The site on this histidine kinase from Tenacibaculum mixes two kinds of chemistry. Its helices present leucine, isoleucine and phenylalanine side chains close to lysines, histidines and glutamates, so a binder has to cover oily surface while accommodating the polar groups beside it. The binder here is a 122-residue nanobody. Every structure and binding effect described below is computed, not measured.

Target sequence: MIQPNLTYIQKLANGDKDFEQQLLAVIQKEFPTEKTLYFNLLKEKKYNELAELIHKIKHKFTILGLEKETILASNFEKDIKEQNFNLQEKFETILNTISDFLTTI

Starting nanobody: QVQLQESGGGLVQAGGSLRLSCAASGNINLIILEGWYRQAPGKEREFVASIFEEDIELYADSVKGRFTISRDNAKNTVYLQMNSLKPEDTAVYYCAVSTGFKGNPYGPYVYWGQGTQVTVSS

Co-folded model of the target and the binder:
């Protein structure tokens, strides 16, 4: 089970609650929009733009402490440029897991 | 690993401006967050400004509207433009970067520069 968490954000903030809250707010604001755009770009087969978006989404995986999922996202980013969708279902599962996590905080 | 080289500190009169630079080298493709912190004598280190995902700018309330963080991707350099400086901005300013997980069995690394002194006289 993938477990997003705030440990990395808290380490970066080093006790600075203002920074922690600003960074978390950015993720909460951007991620739903990026998830929607992901599905739109995939449907429209805009694979170069999709790869760029996956690259941006991947950084949110990292900041939410998802090491293995960050590696998967990097591989999917490369694969999508060659129209290889083998990792698509796993990637989308991670998106849903993050969506769910963001509702609990 | 990531190496950081800070520059641009100095002495300036209140109301003046300074531009700090932080050049990153080494495994720079792993950097996901870059920023500036400062520490005044007798105070804890505090957040000043940060760039997340190369383009999202975050600022402490105390510097909003006066400081601007920016990045030159070609030079792998992050800048802090400090305008309308006040004596309370006097501190050692530290550049910090955070990397992703690659090559790190214990999680992401945070790297710090050595600091550059900014002194704002009244």
């Amino acid at each position: 089970m993938i477990q997003p968490n705030l440990t990395y954000i808290q380490k970066l903030a080093n006790g600075d609650k203002d920074f922690e809250q600003q960074l978390l707010a950015v993720i909460q604001k951007e991620f739903p929009t990026e998830k929607t755009l992901y599905f739109n770009l995939l449907k429209e087969k805009k694979y170069n733009e999709l790869a760029e978006l996956i690259h941006k989404i991947k950084h949110k995986f990292t900041i939410l402490g998802l090491e293995k999922e960050t590696i998967l996202a990097s591989n999917f980013e490369k694969d999508i440029k060659e129209q290889n969708f083998n990792l698509q279902e796993k990637f989308e599962t991670i998106l849903n897991t993050i969506s769910d996590f963001l509702t609990t905080i | 690993q990531v190496q950081l080289q800070e520059s641009g500190g100095g002495l300036v009169q209140a109301g003046g401006s300074l531009r700090l630079s932080c050049a990153a080298s080494g495994n720079i493709n792993l950097i996901i967050l870059e920023g500036w912190y400062r520490q005044a004598p007798g105070k804890e280190r505090e957040f000043v400004a940060s760039i997340f995902e190369e383009d999202i700018e975050l600022y402490a309330d105390s510097v909003k509207g006066r400081f601007t963080i920016s990045r030159d991707n070609a030079k792998n350099t992050v800048y802090l433009q400090m305008n309308s400086l006040k004596p309370e901005d006097t501190a050692v300013y530290y550049c910090a970067v955070s990397t992703g997980f690659k090559g790190n069995p214990y999680g992401p690394y945070v790297y710090w520069g050595q600091g550059t002194q900014v002194t704002v006289s009244s």

Residues are numbered sequentially along each chain, not by an antibody scheme. Each round mutates the baseline, the best design so far.

## Round 1

Phe52Met + Ile56Leu + Tyr59Trp + Gly100Ser is predicted to impair binding. In the baseline's CDR2, Phe52 rests on target Leu23, Val26 and Ile63, Ile56 meets Val26 and Glu30, and the Tyr59 backbone hydrogen-bonds to Gln22. Gly100 in CDR3 grazes target Thr62. The variant has no reliable pose, so its contacts cannot explain the loss, and it is dropped.

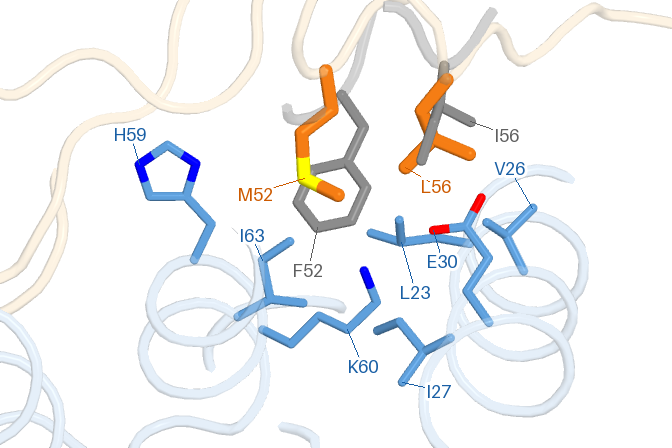
Phe52Met and Ile56Leu near target Leu23, Val26, Glu30 and Ile63, with old side chains gray, new ones orange and target residues blue. Dashes in these pictures mark polar contacts in a single prediction; a bond that most other predictions lack is treated as absent in the text.

## Round 2

Thr99Lys + Phe101Tyr versus the baseline: weaker, by prediction. In CDR3, Thr99 starts with a backbone hydrogen bond to target Tyr8, and Phe101 lies against Thr62, Gly65 and Glu67. The mutations add a charge and a hydroxyl, but the variant cannot be placed with confidence, and the cause stays open.

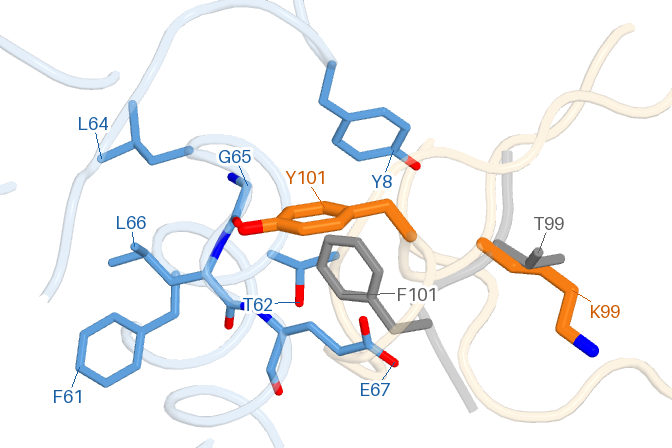
Phe101Tyr and Thr99Lys, laid onto the baseline's pose, near target Tyr8, Thr62 and Glu67.

## Round 3

Leu33Thr + Asp55Glu + Thr99Ile + Phe101Tyr probably leaves the binder holding less tightly, according to the prediction. Besides changing the same CDR3 pair, it lengthens Asp55, which brushes target Lys56, and shortens Leu33 in CDR1, which covers target Phe19 and Leu23. Lost hydrophobic cover is a plausible cost, though the pose is again uncertain. The starting design remains the baseline.

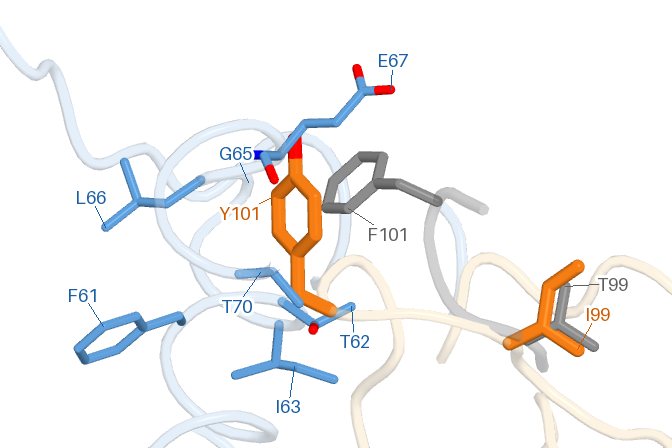
Phe101Tyr and Thr99Ile, laid onto the baseline's pose, near target Thr62, Gly65 and Glu67.

## Round 4

For Phe52Leu + Ile56Thr + Phe101Tyr + Pro108Leu, the computed effect on binding is about nil. Leu52 only skims the target residues that Phe52 covered, while Thr56 keeps target Val26 and hydrogen-bonds to Glu30. Tyr101 shifts to target Glu67 and Ile71, and Leu108 adds Glu67 to the proline's contact with Tyr8. Gains and losses may cancel, and the baseline stays.

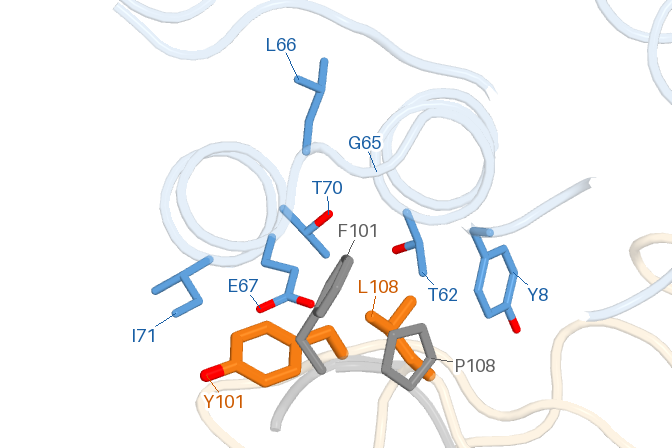
Phe101Tyr and Pro108Leu near target Tyr8, Glu67 and Ile71.

## Round 5

The model says Ser98Leu + Gly100Leu greatly strengthens the interface. Ser98 hydrogen-bonded to target Tyr8, whereas Leu98 packs against Leu12 and Ile63. Leu100 settles on target Thr62, which glycine hardly reached. The Thr99 backbone bond to target Tyr8 also goes, so burying nonpolar surface seems worth more here than those hydrogen bonds. Both CDR3 leucines enter the baseline.

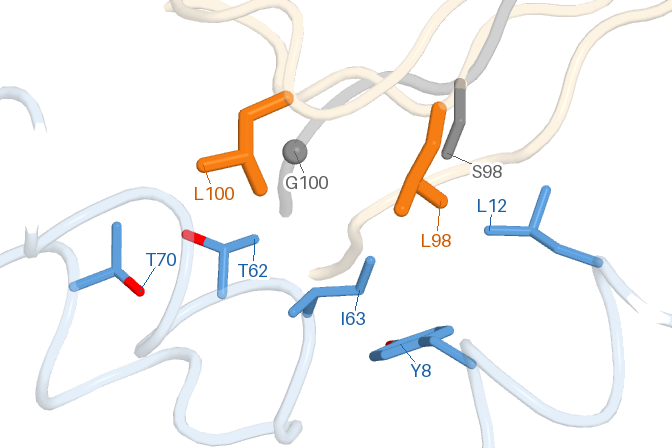
Ser98Leu and Gly100Leu near target Tyr8, Leu12, Thr62 and Ile63.

## Round 6

Given Leu58Lys, the variant is expected to fall far short of the baseline in binding. The binder's Leu58, in CDR2, sits on target Phe19 and Leu23. No dependable pose emerges with lysine, probably because that oily surface offers nothing to repay stripping water from a charged amine. The leucine stays.

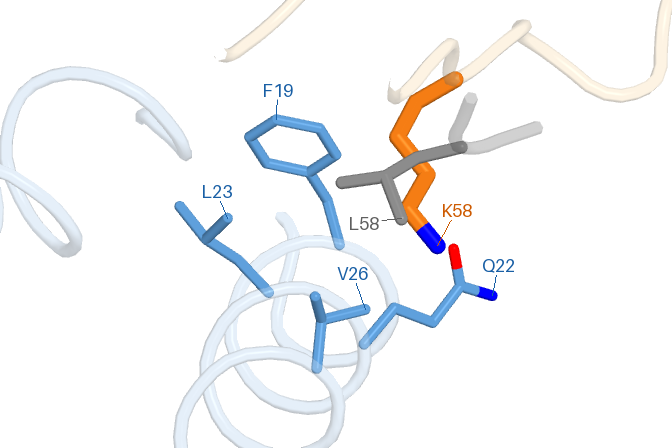
Leu58Lys beside target Phe19, Gln22, Leu23 and Val26.

## Round 7

Ile32Leu + Leu33Gln sharply impairs predicted binding. In the baseline, Ile32 contacts target His59, Thr62 and Ile63, and Leu33 contacts Leu12, Phe19 and Leu23. The variant's placement is unresolved. A polar amide among three hydrophobic residues is the likelier problem, but the altered branching at binder position 32 could contribute. Neither mutation is kept.

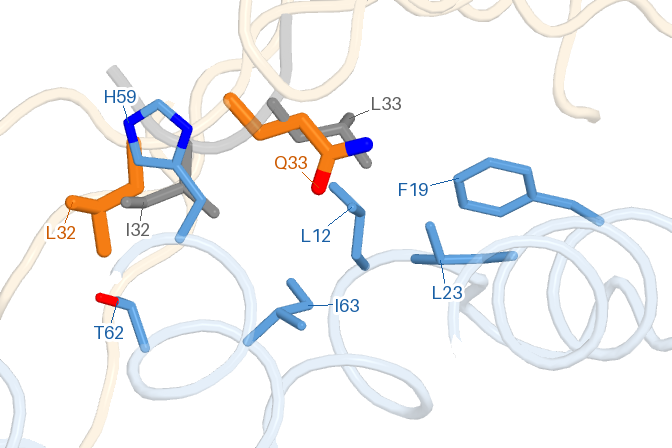
Leu33Gln and Ile32Leu near target Leu12, Phe19, Leu23 and His59.

## Round 8

Leu33Phe + Glu53Asn + Leu58Ile + Gly107Arg versus the baseline: stronger, as modelled. Phe33 keeps target Leu12 and Phe19 but leaves Leu23, while Ile58 extends from Phe19 and Leu23 to Gln22 and Val26.

In CDR2, Glu53 formed salt bridges with target Lys56 and Lys60 but lay near the like-charged Glu34. Neutral Asn53 trades both the attraction and the repulsion for hydrogen bonds to target His59 and the Lys56 backbone. In CDR3, Arg107 forms a salt bridge with target Glu67, which glycine scarcely met. All four are carried forward, with their individual shares unknown.

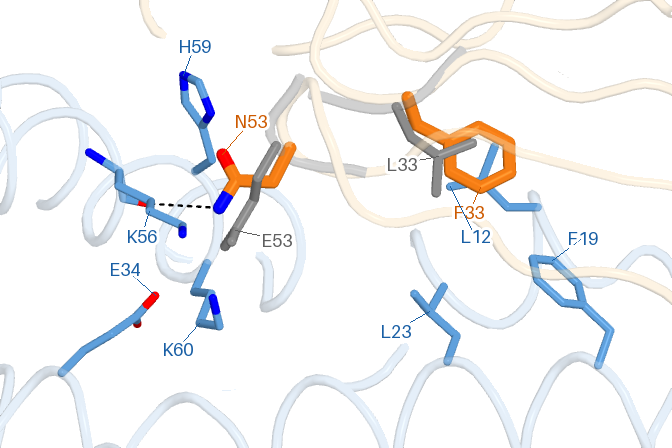
Glu53Asn and Leu33Phe near target Leu12, Phe19, Lys56, His59 and Lys60.

## Round 9

Leu30Asp probably makes the binder hold more tightly, by the model's estimate. Leu30 in CDR1 simply leaned on target His59. Asp30 hydrogen-bonds to that histidine and forms a salt bridge with target Lys58, suggesting that this basic edge suits a carboxylate better than a hydrocarbon. Asp30 joins the baseline, even though the binder's Tyr59 loses its backbone bond to target Gln22.

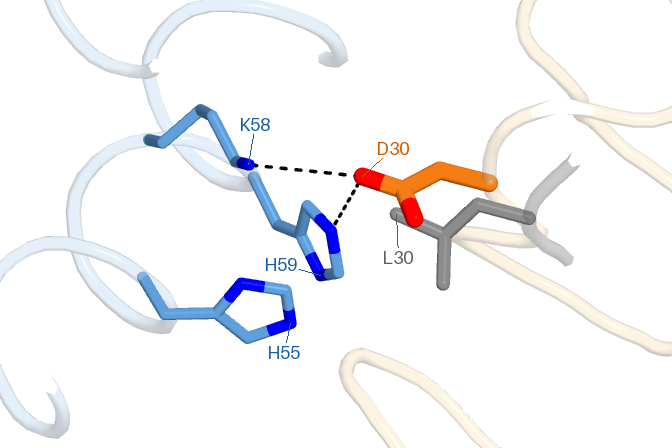
Leu30Asp beside target His55, Lys58 and His59.

## Round 10

For Phe33Thr + Phe52Ile + Asp55Glu + Tyr59Asn, the computed effect is strongly unfavorable. Thr33 makes no lasting contact where Phe33 covered target Leu12 and Phe19. Ile52 retains target Leu23 but loses Ile27 and Ile63. Glu55 preserves the salt bridge with target Lys56, and Asn59 restores the backbone bond to Gln22. Those polar contacts apparently cannot make up for losing both rings' packing, and the set is discarded.

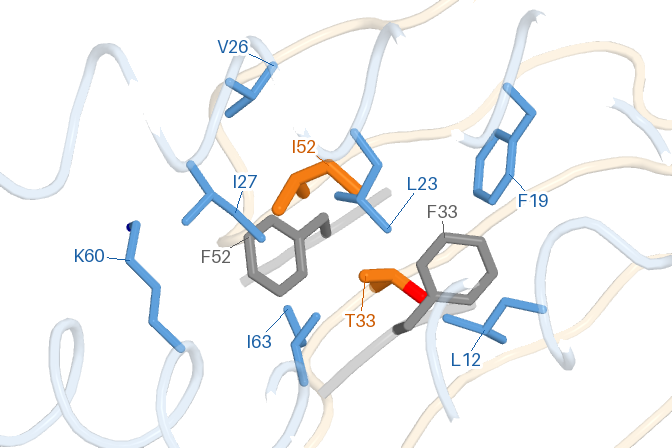
Phe52Ile and Phe33Thr near target Leu12, Phe19, Leu23, Ile27 and Ile63.

## Round 11

The model says Phe33Met + Leu100Ile greatly weakens the interface. Met33 lies on target Leu23 instead of Leu12 and Phe19. Ile100 only brushes target Thr62 and Thr70, whereas Leu100 was by now resting on Thr70. The binder's Leu98 also loses target Ile63. Both replacements are hydrophobic, which points to shape as the problem. The baseline is unchanged.

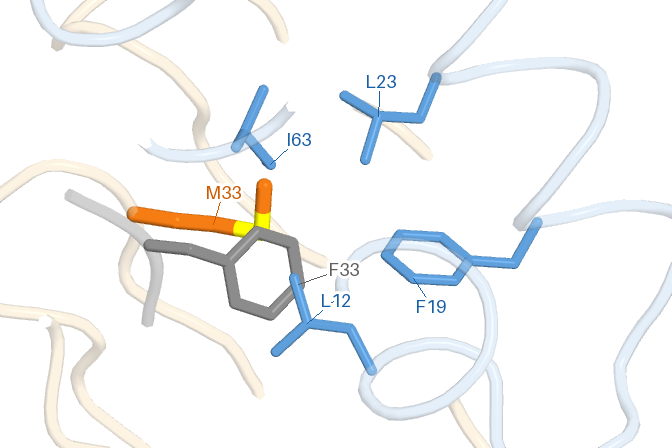
Phe33Met among target Leu12, Phe19, Leu23 and Ile63.

## Round 12

Given Ser50Leu + Ile58Glu, predicted binding falls far below the baseline. Leu50 in CDR2 packs on target Phe19, which serine barely reached. Glu58, however, gives up target Phe19, Gln22 and Leu23 and touches only Val26. Together with round 6, this suggests that neither charge suits the position, although Leu50 may share the blame. Both are dropped.

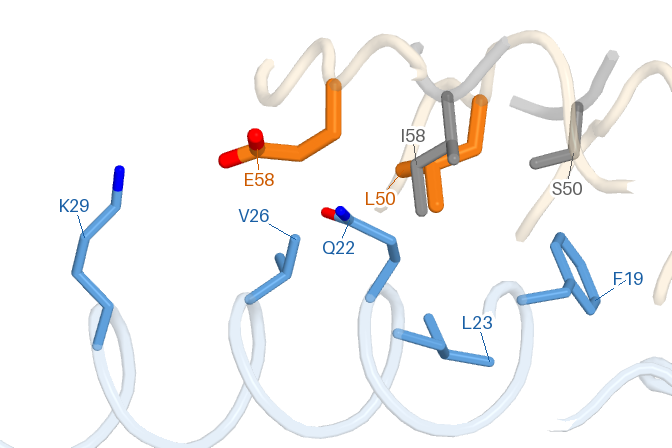
Ile58Glu and Ser50Leu near target Phe19, Gln22, Leu23 and Val26.

## Round 13

Ile56Ser + Phe101Ile improves predicted binding. The binder's Ile56 pressed against target Val26 and Glu30; Ser56 instead offers Glu30 a hydrogen bond, as threonine did in round 4. Neither Phe101 nor Ile101 holds a steady contact, so the hydroxyl is the more visible explanation, though an indirect effect on CDR3 is possible. Leu100 regains target Thr62, and Asp30 loses its salt bridge with target Lys58. The pair enters the baseline.

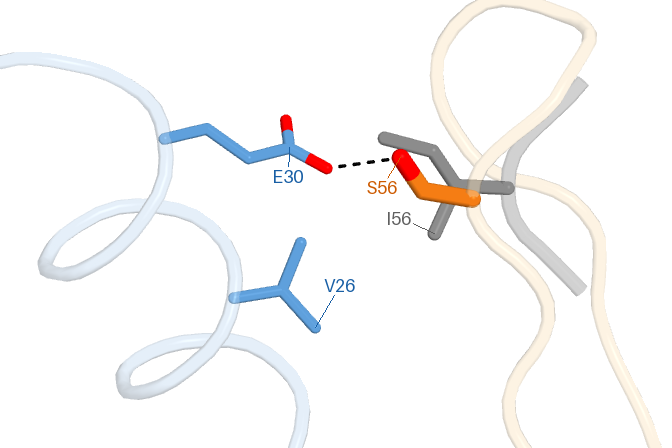
Ile56Ser beside target Val26 and Glu30.

## Round 14

Phe33Ala versus the baseline: far weaker in the prediction. Alanine just reaches target Leu12, where the ring covered both Leu12 and Phe19. The binder's Leu98 and Val110 lose target Leu12 as well. This lone mutation suggests that Phe33 both fills space and supports the packing around it, so the ring stays.

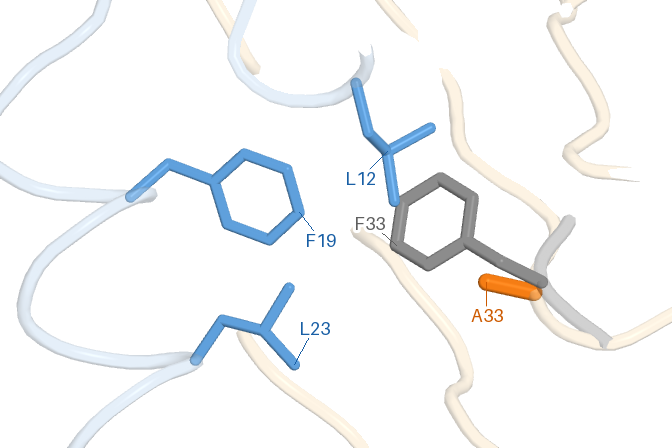
Phe33Ala near target Leu12, Phe19 and Leu23.

## Round 15

Asn53Gly + Ile58Phe + Tyr106Phe + Pro108Leu probably loosens binding, the model indicates. Gly53 forfeits the hydrogen bonds to target His59 and the Lys56 backbone. Phe58 covers the same residues as isoleucine, Phe106 keeps target Ile71 but loses Glu67, and Leu108 gains backbone bonds to Tyr8 and Glu67. The binder's Asp30, Asp55 and Ser56 each lose a polar contact too, which may outweigh the gains in CDR3. The baseline holds.

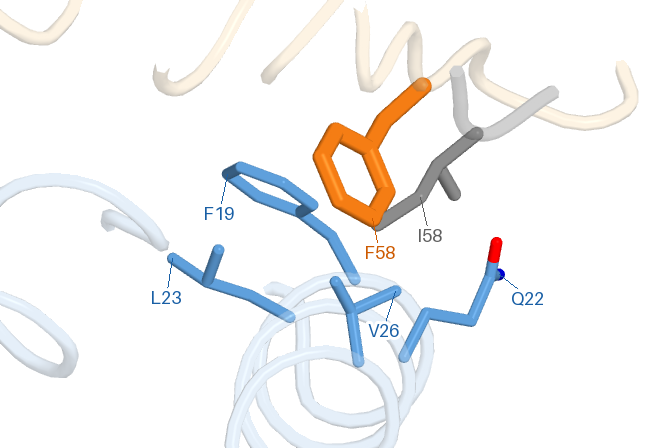
Ile58Phe against target Phe19, Gln22, Leu23 and Val26.

## Round 16

For Asp30Ser + Asp55Tyr + Ile58Val + Tyr106Gln, the modelled effect is very unfavorable. Ser30 lacks the aspartate's hydrogen bonds to target His55 and His59, and Tyr55 replaces the salt bridge to target Lys56 with simple packing. The shorter Val58 loses target Leu23 and Val26, while Gln106 leaves Glu67 and only grazes Ile71. Every position gives something up, so none can be singled out, and none is kept.

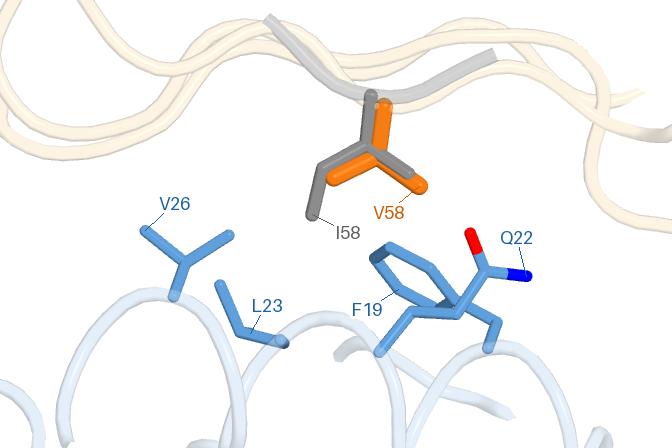
Ile58Val beside target Phe19, Gln22, Leu23 and Val26.

## Round 17

The model says Leu98Ile + Arg107Tyr severely weakens the interface. Leu98 spans target Tyr8, Leu12 and Ile63, but isoleucine, branching nearer the backbone, reaches only Leu12. Tyr107 still lies on target Glu67 but cannot form a salt bridge, and Leu100 loses Thr62. Poorer fit and the lost charge pair may both matter. The variant is set aside.

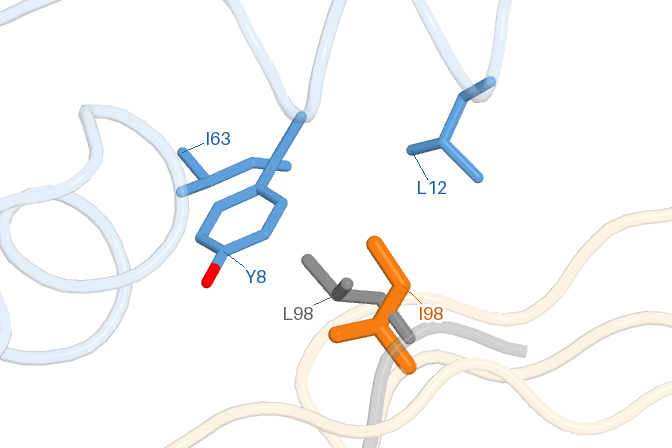
Leu98Ile near target Tyr8, Leu12 and Ile63.

## The final design

The best design is the baseline from round 13, carrying Leu30Asp + Leu33Phe + Glu53Asn + Ile56Ser + Leu58Ile + Ser98Leu + Gly100Leu + Phe101Ile + Gly107Arg. It is predicted to bind far better than the start, and its interface is modelled with confidence.

Final nanobody: QVQLQESGGGLVQAGGSLRLSCAASGNINDIIFEGWYRQAPGKEREFVASIFNEDSEIYADSVKGRFTISRDNAKNTVYLQMNSLKPEDTAVYYCAVLTLIKGNPYRPYVYWGQGTQVTVSS

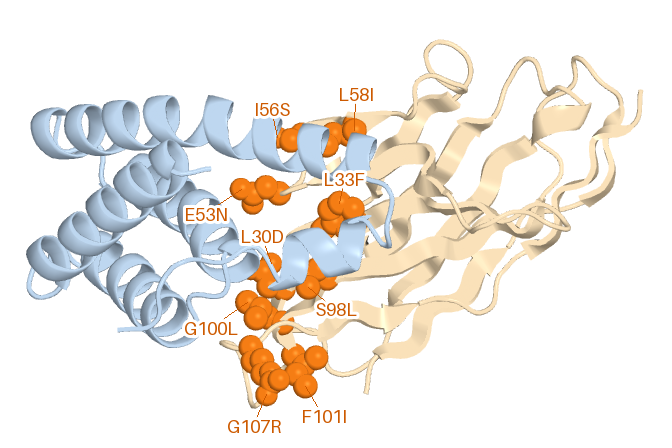
The final complex, with the target pale blue, the binder pale orange and the side chains that differ from the start as orange spheres.

## What this target wants

The predictions favor close hydrophobic packing over target Tyr8, Leu12, Phe19, Leu23, Val26, Ile27 and Ile63. The binder supplies it with phenylalanines at 33 and 52, isoleucine at 58 and leucine at 98, helped by Leu100 on target Thr62. Single mutations support a bulky side chain at 33 and an uncharged, nonpolar one at 58; the rest is inferred from combinations.

Around that patch, they favor polar partners matched to the target: binder Asp30 for His55 and His59, Asn53 for His59 and the Lys56 backbone, Asp55 for the Lys56 side chain, Ser56 for Glu30, and Arg107 for Glu67. Of these, only Asp30 is tested alone.

The predictions argue against small or polar residues at binder position 33, either charge at 58, and removing the polar partners around the edge. Even swapping leucine for isoleucine at 98 or 100 calls for caution, since each loses packing in a variant with much weaker predicted binding.